Residue swaps in a nanobody against the amidohydrolase PncC

The surface in question is a patch of helices and loops on the nicotinamide-nucleotide amidohydrolase PncC from Microbulbifer. At its centre a helix shows small and oily side chains. Around it lie acidic residues and loops whose backbone is open to hydrogen bonding. The binder is a nanobody, a single antibody domain that reaches the target through three loops (CDR1, CDR2 and CDR3) and part of its framework.

Structures and binding effects alike are computed, the effects being judged from modelled complexes; nothing here is measured.

Target, PncC: MVDHGEITMLAQKLGEELGKRHWFATSAESCTGGAIAAAITTISGASNWFDGSIVSYADRIKHSVLGVDVKDLKQFGAVSEPVARQMACGVLAMMDANLSVAVSGIAGPNGGTEEKPVGTVWIAWAHAEGQEPVQIDARCFHFQGDRATVQAQAVVEAIKGMLAILDDHPV
Starting nanobody: QVQLQESGGGLVQAGGSLRLSCAASGSISSFNRVGWYRQAPGKQRELVAVIIRRRISYADSVKGRFTISRDNAKNTVYLQMDSLRPEDTAVYYCNAQSFGPGAEDYWGQGTQVTVSS

The two are predicted to dock like this:
């Protein structure tokens, strides 16, 4: 079970590390429904490193707002590496941020398949400084538990991945 | 309506270079996203390179070898492809997209790139 105190501690650390670098972070959220943004905005002073997020729940919004390719959505589905990578890159560009995370997955209790069972969540992170090309990484997770537990685990891993990127970019 | 036309494809030996051009029939300065995709026979289409606003991104398989650019004055998007490999063989498609409700999404017809070993 994910500890809500853990999420708050991770968000506090995220804000500290972003502040040191004068970086802004953002998120593109599907299955988490805005829970990453909610975690971030519990932190006093978050406006110094966070401007907003996109909840791209429907495929149409992934395409029209984040620029995810319609053919990729049809071929790979929304819960896929190509879609998560495009969501992360799209929201990074749209929010003019330095660091982004995108989450697309099957929180359940329904919607799973044999290939992508309930608990399958793709998370992608994108980062860039100045005019350098965007760097994108993605991972597939297989979380256990009910819908709320899957969503909470996705929030934890999304923030941890952002922190890992910041660790690779010392002040 | 904007029409996109790719050119610059062809046959090239491994290690060689090609420059693809995507000419638009109208202004592309208002398109937030321009990019190149490719599709090899029997493979799914993949994103190769994209400019979203002022950010540029590349597929891992082409980083350091390919360079995307745009020239708004000429309404043209380019893909410079260096150090070509046989696995780069594909039809390359240009794409331009605006964002928001009623977003426009234009695709070219594609240009064949064949890299021989």
């Amino acid at each position: 079970m994910v500890d809500h105190g853990e999420i708050t501690m991770l968000a506090q650390k995220l804000g500290e590390e972003l502040g040191k670098r004068h970086w802004f972070a953002t998120s593109a959220e599907s299955c988490t429904g805005g829970a990453i943004a909610a975690a971030i905005t519990t932190i006093s002073g978050a406006s110094n490193w966070f401007d907003g997020s996109i909840v791209s729940y429907a495929d149409r919004i992934k395409h029209s707002v984040l620029g995810v390719d319609v053919k990729d959505l049809k071929q790979f589905g929304a819960v896929s590496e190509p879609v998560a990578r495009q969501m992360a890159c799209g929201v990074l560009a749209m929010m003019d941020a330095n660091l982004s995370v995108a989450v697309s997955g099957i929180a359940g209790p329904n919607g799973g398949t044999e290939e992508k069972p309930v608990g399958t969540v793709w998370i992608a992170w994108a980062h860039a400084e100045g005019q350098e090309p965007v760097q994108i990484d993605a991972r597939c997770f297989h979380f256990q538990g009910d819908r709320a537990t899957v969503q909470a685990q996705a929030v934890v891993e999304a923030i941890k991945g952002m922190l890992a990127i910041l660790d690779d970019h010392p002040v | 309506q904007v029409q996109l036309q790719e050119s610059g494809g062809g046959l090239v030996q491994a290690g060689g270079s090609l420059r693809l051009s995507c000419a638009a029939s109208g202004s592309i300065s208002s398109f937030n996203r321009v990019g190149w995709y490719r599709q090899a026979p029997g493979k799914q289409r993949e994103l190769v390179a994209v400019i979203i606003r002022r950010r540029i991104s590349y597929a891992d398989s082409v980083k350091g070898r390919f360079t995307i650019s745009r020239d708004n004055a000429k309404n043209t998007v380019y893909l410079q492809m260096d150090s070509l490999r046989p696995e780069d063989t594909a039809v390359y498609y240009c794409n331009a997209q605006s964002f928001g409700p009623g977003a426009e999404d234009y695709w070219g017809q594609g240009t064949q790139v064949t890299v021989s070993s």

Numbering runs sequentially along each chain. In the starting model, the binder's CDR2 lies on the target's Ala93 and Met94 and reaches Asp96 and the loops near Gly130 and Val134. CDR3 lies along His63 to Gly67, and framework Arg45 pairs with Asp69. Each candidate below changes the running best, which at first is the starting nanobody.

1. The first candidate has two swaps, serine in place of Arg54 in CDR2 and arginine in place of Gln97 in CDR3. Predicted affinity is far lower, so the starting nanobody remains the running best. Arg54 had formed a salt bridge with the target's Asp96, and the Gln97 side chain a hydrogen bond to the backbone of His63. Neither new side chain is placed reliably. Serine has no charge to offer Asp96, a likely cost, but the pair cannot be separated here.

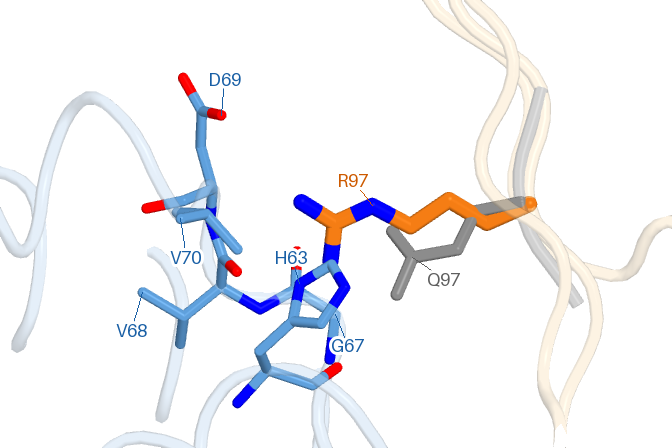
Arginine (orange) in place of the binder's Gln97 (gray), laid onto the earlier design's pose, with the target's His63, Gly67, Val68, Asp69 and Val70 in blue. Dashes in these pictures mark polar contacts in a single prediction; a bond that most other predictions lack is treated as absent in the text.

2. Next comes methionine in place of Arg33 in CDR1. This swap is predicted to weaken binding greatly, and it is not kept. Arg33 had packed against the target's Gly67 and hydrogen-bonded to its backbone through the side chain. The model gives Met33 no dependable position. Methionine is a poor substitute for arginine as a hydrogen-bonding partner, which may explain part of the loss.

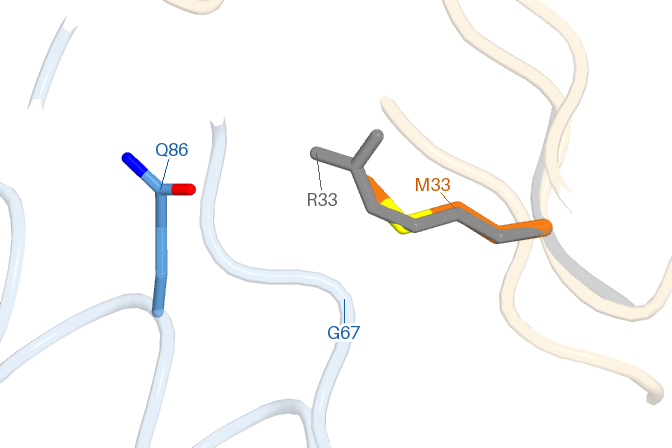
Methionine in place of Arg33, laid onto the earlier design's pose, with the target's Gly67 and Gln86.

3. This candidate pairs methionine in place of Ile52 with valine in place of Arg55, both in CDR2. Computed binding goes down sharply; the running best stands. Ile52 had sat against the target's Cys89 and Ala93. Arg55 had packed on Ala93, Ala128 and Val134 while hydrogen-bonding to the backbone of Ala97 and Gly130. Neither replacement settles into a trustworthy pose. Valine is too short and nonpolar to make Arg55's hydrogen bonds, a probable cost, though the share due to Met52 is unknown.

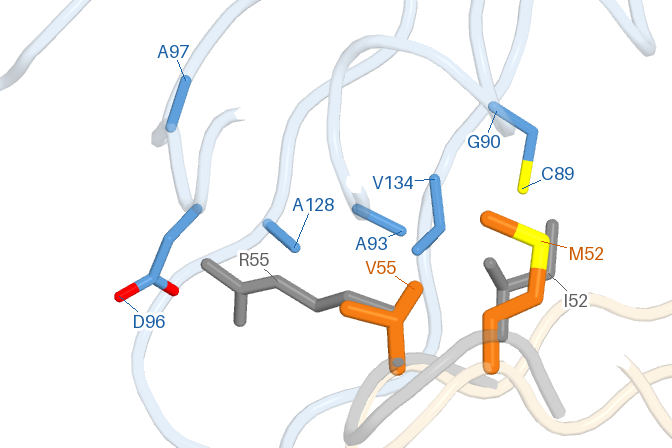
Methionine in place of Ile52 and valine in place of Arg55, laid onto the earlier design's pose, with the target's Cys89, Ala93, Ala97, Ala128 and Val134 among the residues drawn.

4. Here the swap is leucine in place of Pro101 in CDR3. It is predicted to impair binding, plainly though less drastically than the swaps so far, and is dropped. Pro101 had no steady contact with the target, and Leu101 is not positioned with confidence. The contacts therefore do not explain the result.

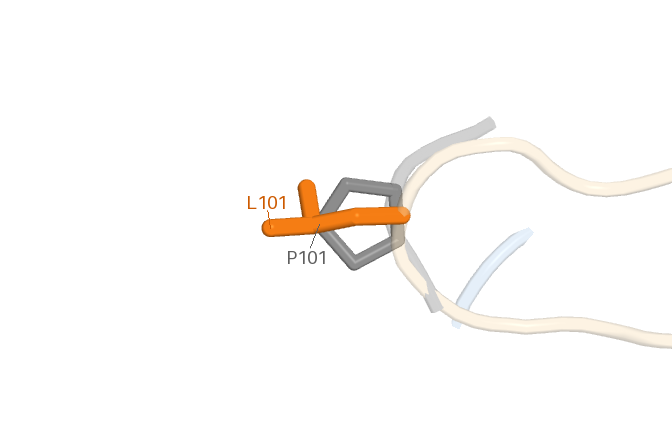
Leucine in place of Pro101 in CDR3, with no target residue close enough to be drawn.

5. Arginine in place of Gln97 now appears alone. The candidate is predicted to bind much more weakly, and the running best is unchanged. Gln97's hydrogen bond to the backbone of His63 is again replaced by a side chain without a reliable position. In this background, then, Arg97 is enough to cause a large predicted loss, and the effect of Ser54 in the first candidate remains unresolved.

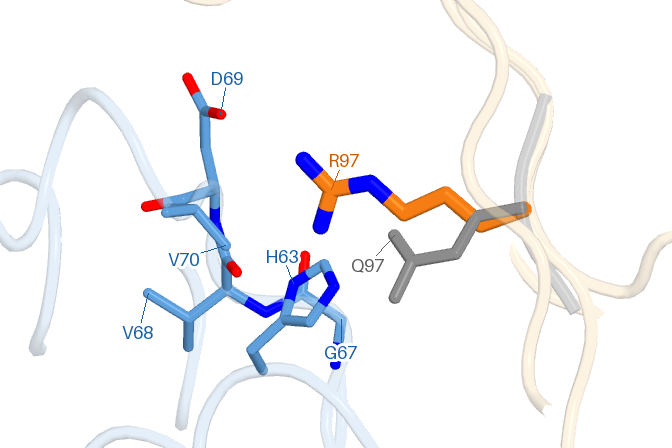
Arginine in place of Gln97 as a single swap, laid onto the earlier design's pose, with the target's His63, Gly67, Val68, Asp69 and Val70.

6. The swap is histidine in place of Gly100 in CDR3. Predicted affinity is far lower, and Gly100 stays. This glycine had paired backbone to backbone with the target's Ser64, whereas His100 has no well-defined placement. Glycine has no side chain, so the added bulk of histidine probably disturbs a close approach.

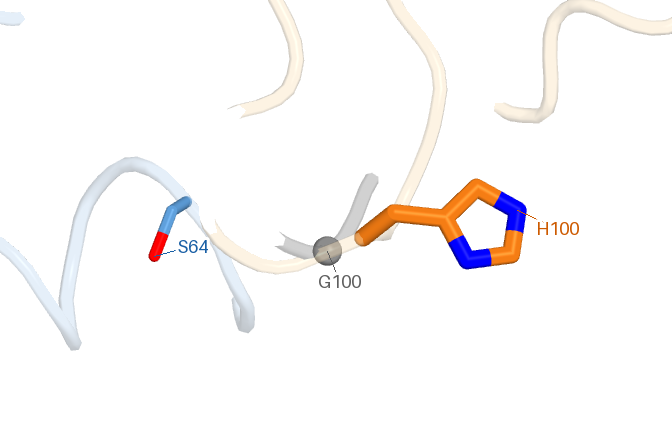
Histidine in place of Gly100, with the target's Ser64.

7. In CDR2, tyrosine in place of Arg53 is the swap. It is predicted to strengthen binding by a large margin, and the design carrying Tyr53 becomes the running best. Arg53 had rested on the target's Met94; Tyr53 covers both Ala93 and Met94. Nearby, Arg54 gains a hydrogen bond to the backbone of Gly130, while Phe99 gives up Met94 and touches Val65. A broad aromatic ring likely suits this nonpolar stretch of helix better than a charged chain.

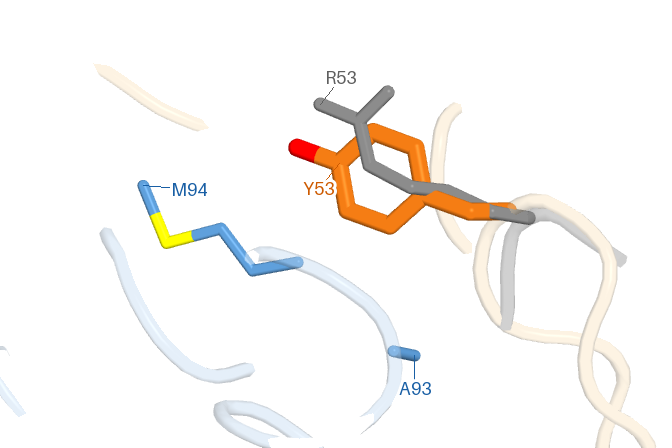
Tyrosine in place of Arg53, with the target's Ala93 and Met94.

8. Serine in place of Gly100 is tried on the new running best. The candidate is predicted to bind more weakly, a plain loss, and is set aside. Ser100 keeps the backbone pairing with the target's Ser64, and its backbone makes a further hydrogen bond to that residue. Phe99, however, loses its packing on Ser64. Even a small side chain may shift the neighbouring contacts slightly.

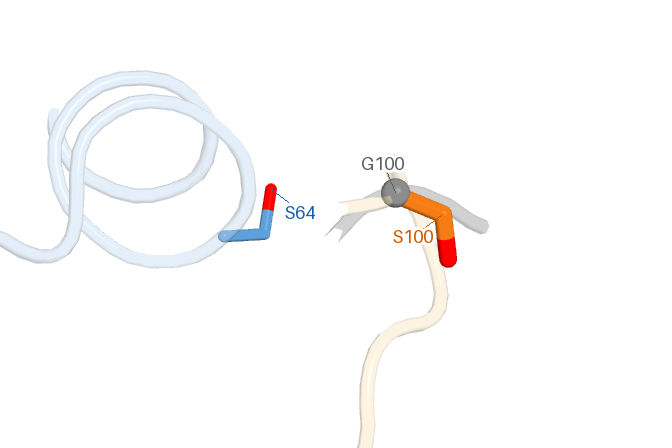
Serine in place of Gly100, with the target's Ser64.

9. Two CDR3 swaps come together, serine in place of Gln97 and methionine in place of Gly100. Computed binding goes down a great deal, and neither is carried forward. Gln97's hydrogen bond to the backbone of His63 and Gly100's backbone pairing with Ser64 are both replaced by uncertain placements. Methionine's bulk at position 100 is a reasonable suspect, but this candidate cannot separate it from Ser97.

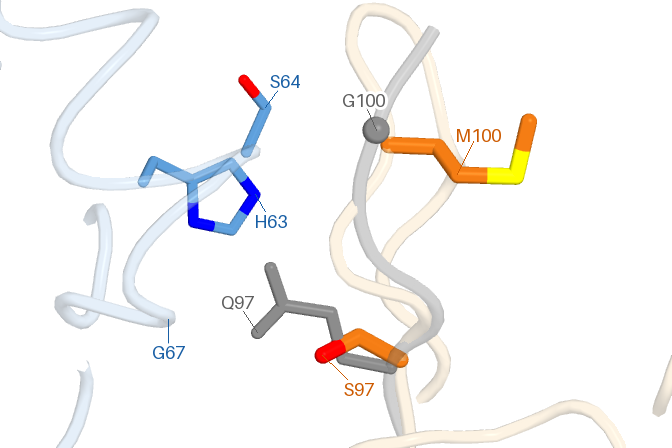
Serine in place of Gln97 and methionine in place of Gly100, with the target's His63, Ser64 and Gly67.

10. This candidate combines methionine in place of Arg33 with leucine in place of Phe99. Predicted affinity is higher, a plain gain, and both swaps enter the running best. Met33 still packs on the target's Gly67 but lacks Arg33's hydrogen bond. Leu99 touches Gly67 alone, where Phe99 had also covered Ser64, Val65 and Leu66. Ile52 loses Cys89, and Gln97 its hydrogen bond to His63. With fewer contacts listed, the gain is not explained by them. Met33 alone was predicted to be harmful before Tyr53 was present, so its effect seems to depend on its surroundings.

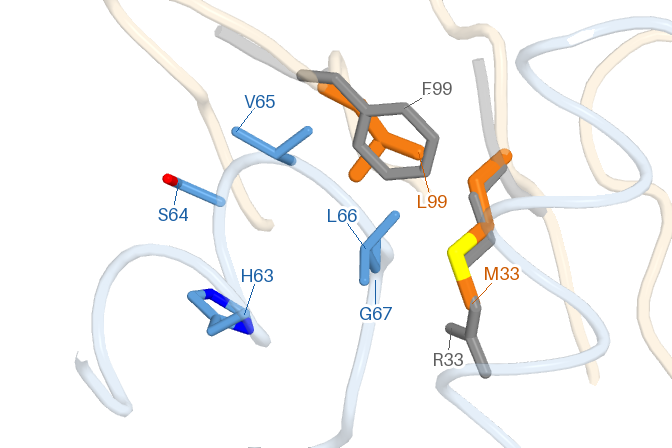
Methionine in place of Arg33 and leucine in place of Phe99, with the target's His63, Ser64, Val65, Leu66 and Gly67.

11. Tyrosine in place of Arg55 is the next swap. It is predicted to impair binding severely, so Arg55 is retained. The model adopts a different pose, in which Tyr55 packs on the target's Ala93 and Met94 and hydrogen-bonds to the backbone of Val65. Arg55's contacts with Ala97, Ala128, Gly130 and Val134 are gone. Tyrosine lacks arginine's long, charged, multiply hydrogen-bonding end, and that may be why it cannot stand in.

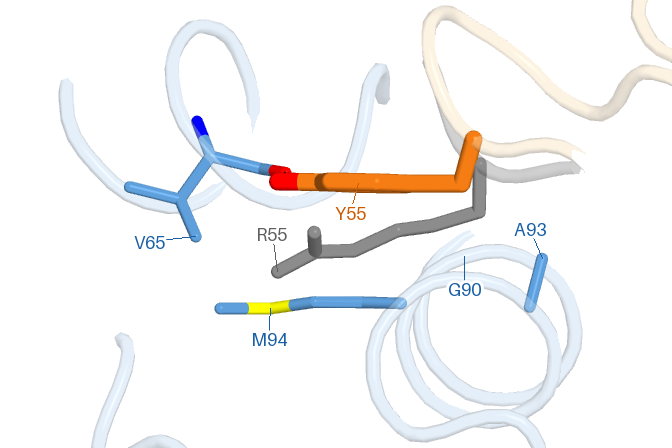
Tyrosine in place of Arg55, with the old binder laid onto the new pose and the target's Val65, Gly90, Ala93 and Met94.

12. Methionine in place of Gly100 is now tested by itself. The candidate is predicted to bind far more weakly, leaving the running best as it was. The backbone pairing with Ser64 gives way to an unsettled Met100. Here the large side chain alone suffices for a heavy predicted loss, in keeping with the idea that position 100 has little room for bulk.

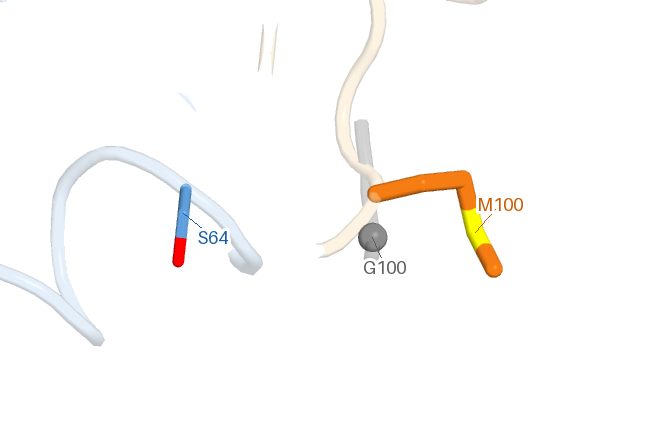
Methionine in place of Gly100 as a single swap, with the target's Ser64.

13. Neighbouring CDR2 positions change together, methionine in place of Arg54 and valine in place of Arg55. Binding is predicted to weaken greatly, and both arginines stay. Arg54 had packed on and salt-bridged to Asp96 and hydrogen-bonded to the backbone of Gly130; Arg55 had held Ala97 and Gly130 by their backbone. The new side chains have no clear resting place. Both are uncharged and nonpolar, a poor match for those polar partners, but the loss cannot be divided between them.

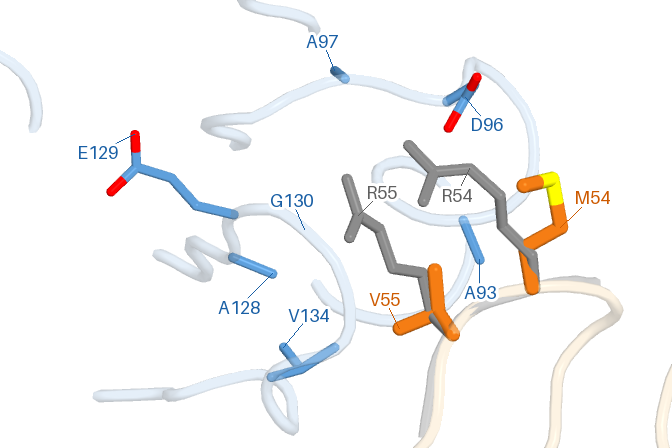
Methionine in place of Arg54 and valine in place of Arg55, laid onto the earlier design's pose, with the target's Asp96, Ala97, Gly130 and Val134 among the residues drawn.

14. Two leucines enter CDR2, one in place of Ile52 and one in place of Tyr53. Predicted affinity is much lower, and the swaps are discarded. Ile52 had packed on the target's Ala93, and Tyr53 on Ala93 and Met94; neither leucine is modelled with confidence. Losing the aromatic ring at 53 may matter, though Leu52 could share the blame.

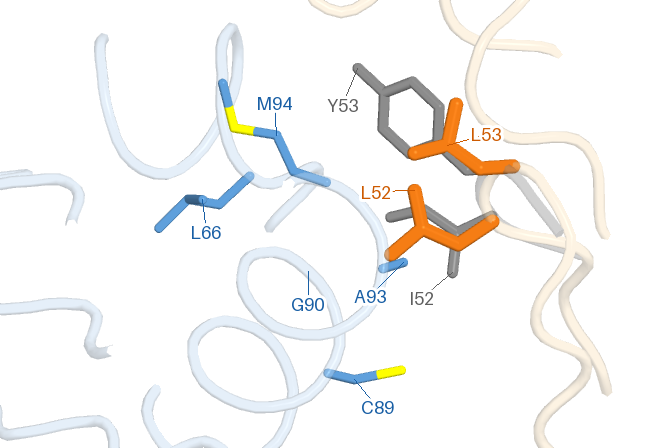
Leucines in place of Ile52 and Tyr53, laid onto the earlier design's pose, with the target's Leu66, Cys89, Gly90, Ala93 and Met94.

15. The swap is alanine in place of Ile56, at the end of CDR2. Computed binding goes down strongly, and Ile56 remains. Its contact is a backbone-to-backbone hydrogen bond with the target's Val134, which alanine could in principle also make, yet Ala56 is not placed reliably. The contacts do not say why; perhaps the larger side chain helps to steady the loop.

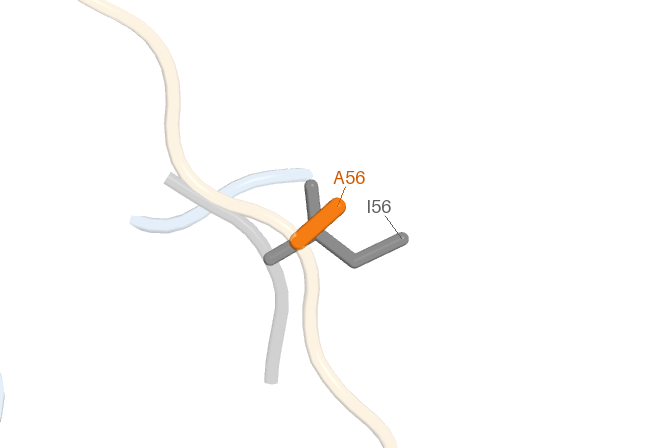
Alanine in place of Ile56, laid onto the earlier design's pose, with no target residue close enough to be drawn.

16. Histidine in place of Tyr53 follows. It is predicted to weaken binding by a wide margin, and Tyr53 is kept. The tyrosine's packing on Ala93 and Met94 is replaced by a histidine of doubtful position. Histidine is aromatic too, but smaller and more polar, so it probably covers this nonpolar patch less well.

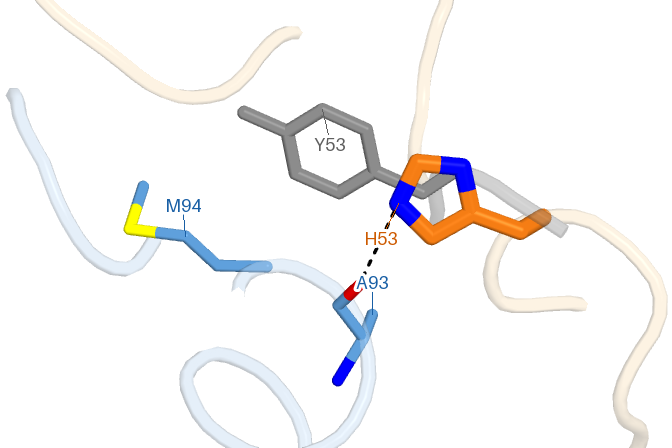
Histidine in place of Tyr53, with the target's Ala93 and Met94.

17. Arginine in place of Gln97 returns, now alongside Tyr53, Met33 and Leu99. This time it is predicted to improve binding, a plain gain, and it joins the running best. Gln97 had made little contact with His63 and Gly67. Arg97 forms a salt bridge with the target's Asp69 and hydrogen bonds to the backbone of Gly67 and Val68. Opposite charges favor the pairing. The same swap was predicted to do great harm in the starting nanobody; the departure of positively charged Arg33 may have helped, but that is not isolated.

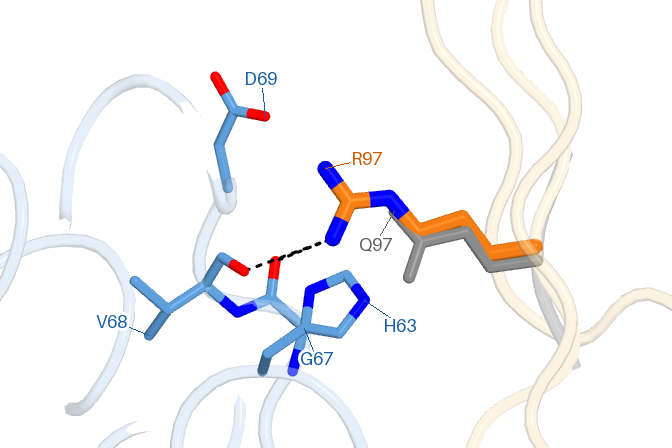
Arginine in place of Gln97 in the later background, with the target's His63, Gly67, Val68 and Asp69.

The overall best is therefore the design with Met33, Tyr53, Arg97 and Leu99, predicted to bind far more tightly than the starting nanobody.

Final nanobody: QVQLQESGGGLVQAGGSLRLSCAASGSISSFNMVGWYRQAPGKQRELVAVIIYRRISYADSVKGRFTISRDNAKNTVYLQMDSLRPEDTAVYYCNARSLGPGAEDYWGQGTQVTVSS

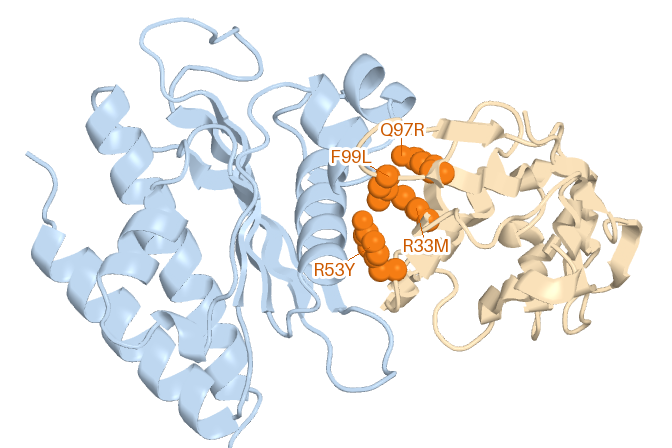
The whole final complex, with the target in pale blue, the binder in pale orange and the side chains that differ from the start as orange spheres.

What does this target want from a binder? The predictions favor a CDR2 that sets a broad aromatic side chain on the helix at Ala93 and Met94. At position 53, tyrosine is preferred to arginine and histidine; leucine also fared badly, but only alongside a second swap. Ile52 is best left alone on present evidence, since methionine and leucine were each tried there only in losing pairs.

Arginine is favored at 55, where it reaches the backbone of Ala97 and Gly130: tyrosine alone was predicted to be costly, as was valine in two pairs. Arg54 suits acidic Asp96, though its replacements were never tested singly. Ile56 should keep its size, for reasons the contacts leave open.

In CDR3, the predictions favor glycine at 100, beside Ser64. Serine costs something there, and histidine and methionine cost much more. Pro101 is also better kept, despite lacking a steady contact. Arginine at 97 can engage Asp69, but is favored only in the later background. Met33 and Leu99 are favored as a pair, with their separate shares unknown. Framework Arg45 also pairs with Asp69 and was never varied, so its importance is presumed.

What to avoid, then, is bulk at position 100, short or uncharged replacements for the CDR2 arginines that meet Asp96 and the loop backbone, and the assumption that a swap's predicted effect will carry over from one background to another.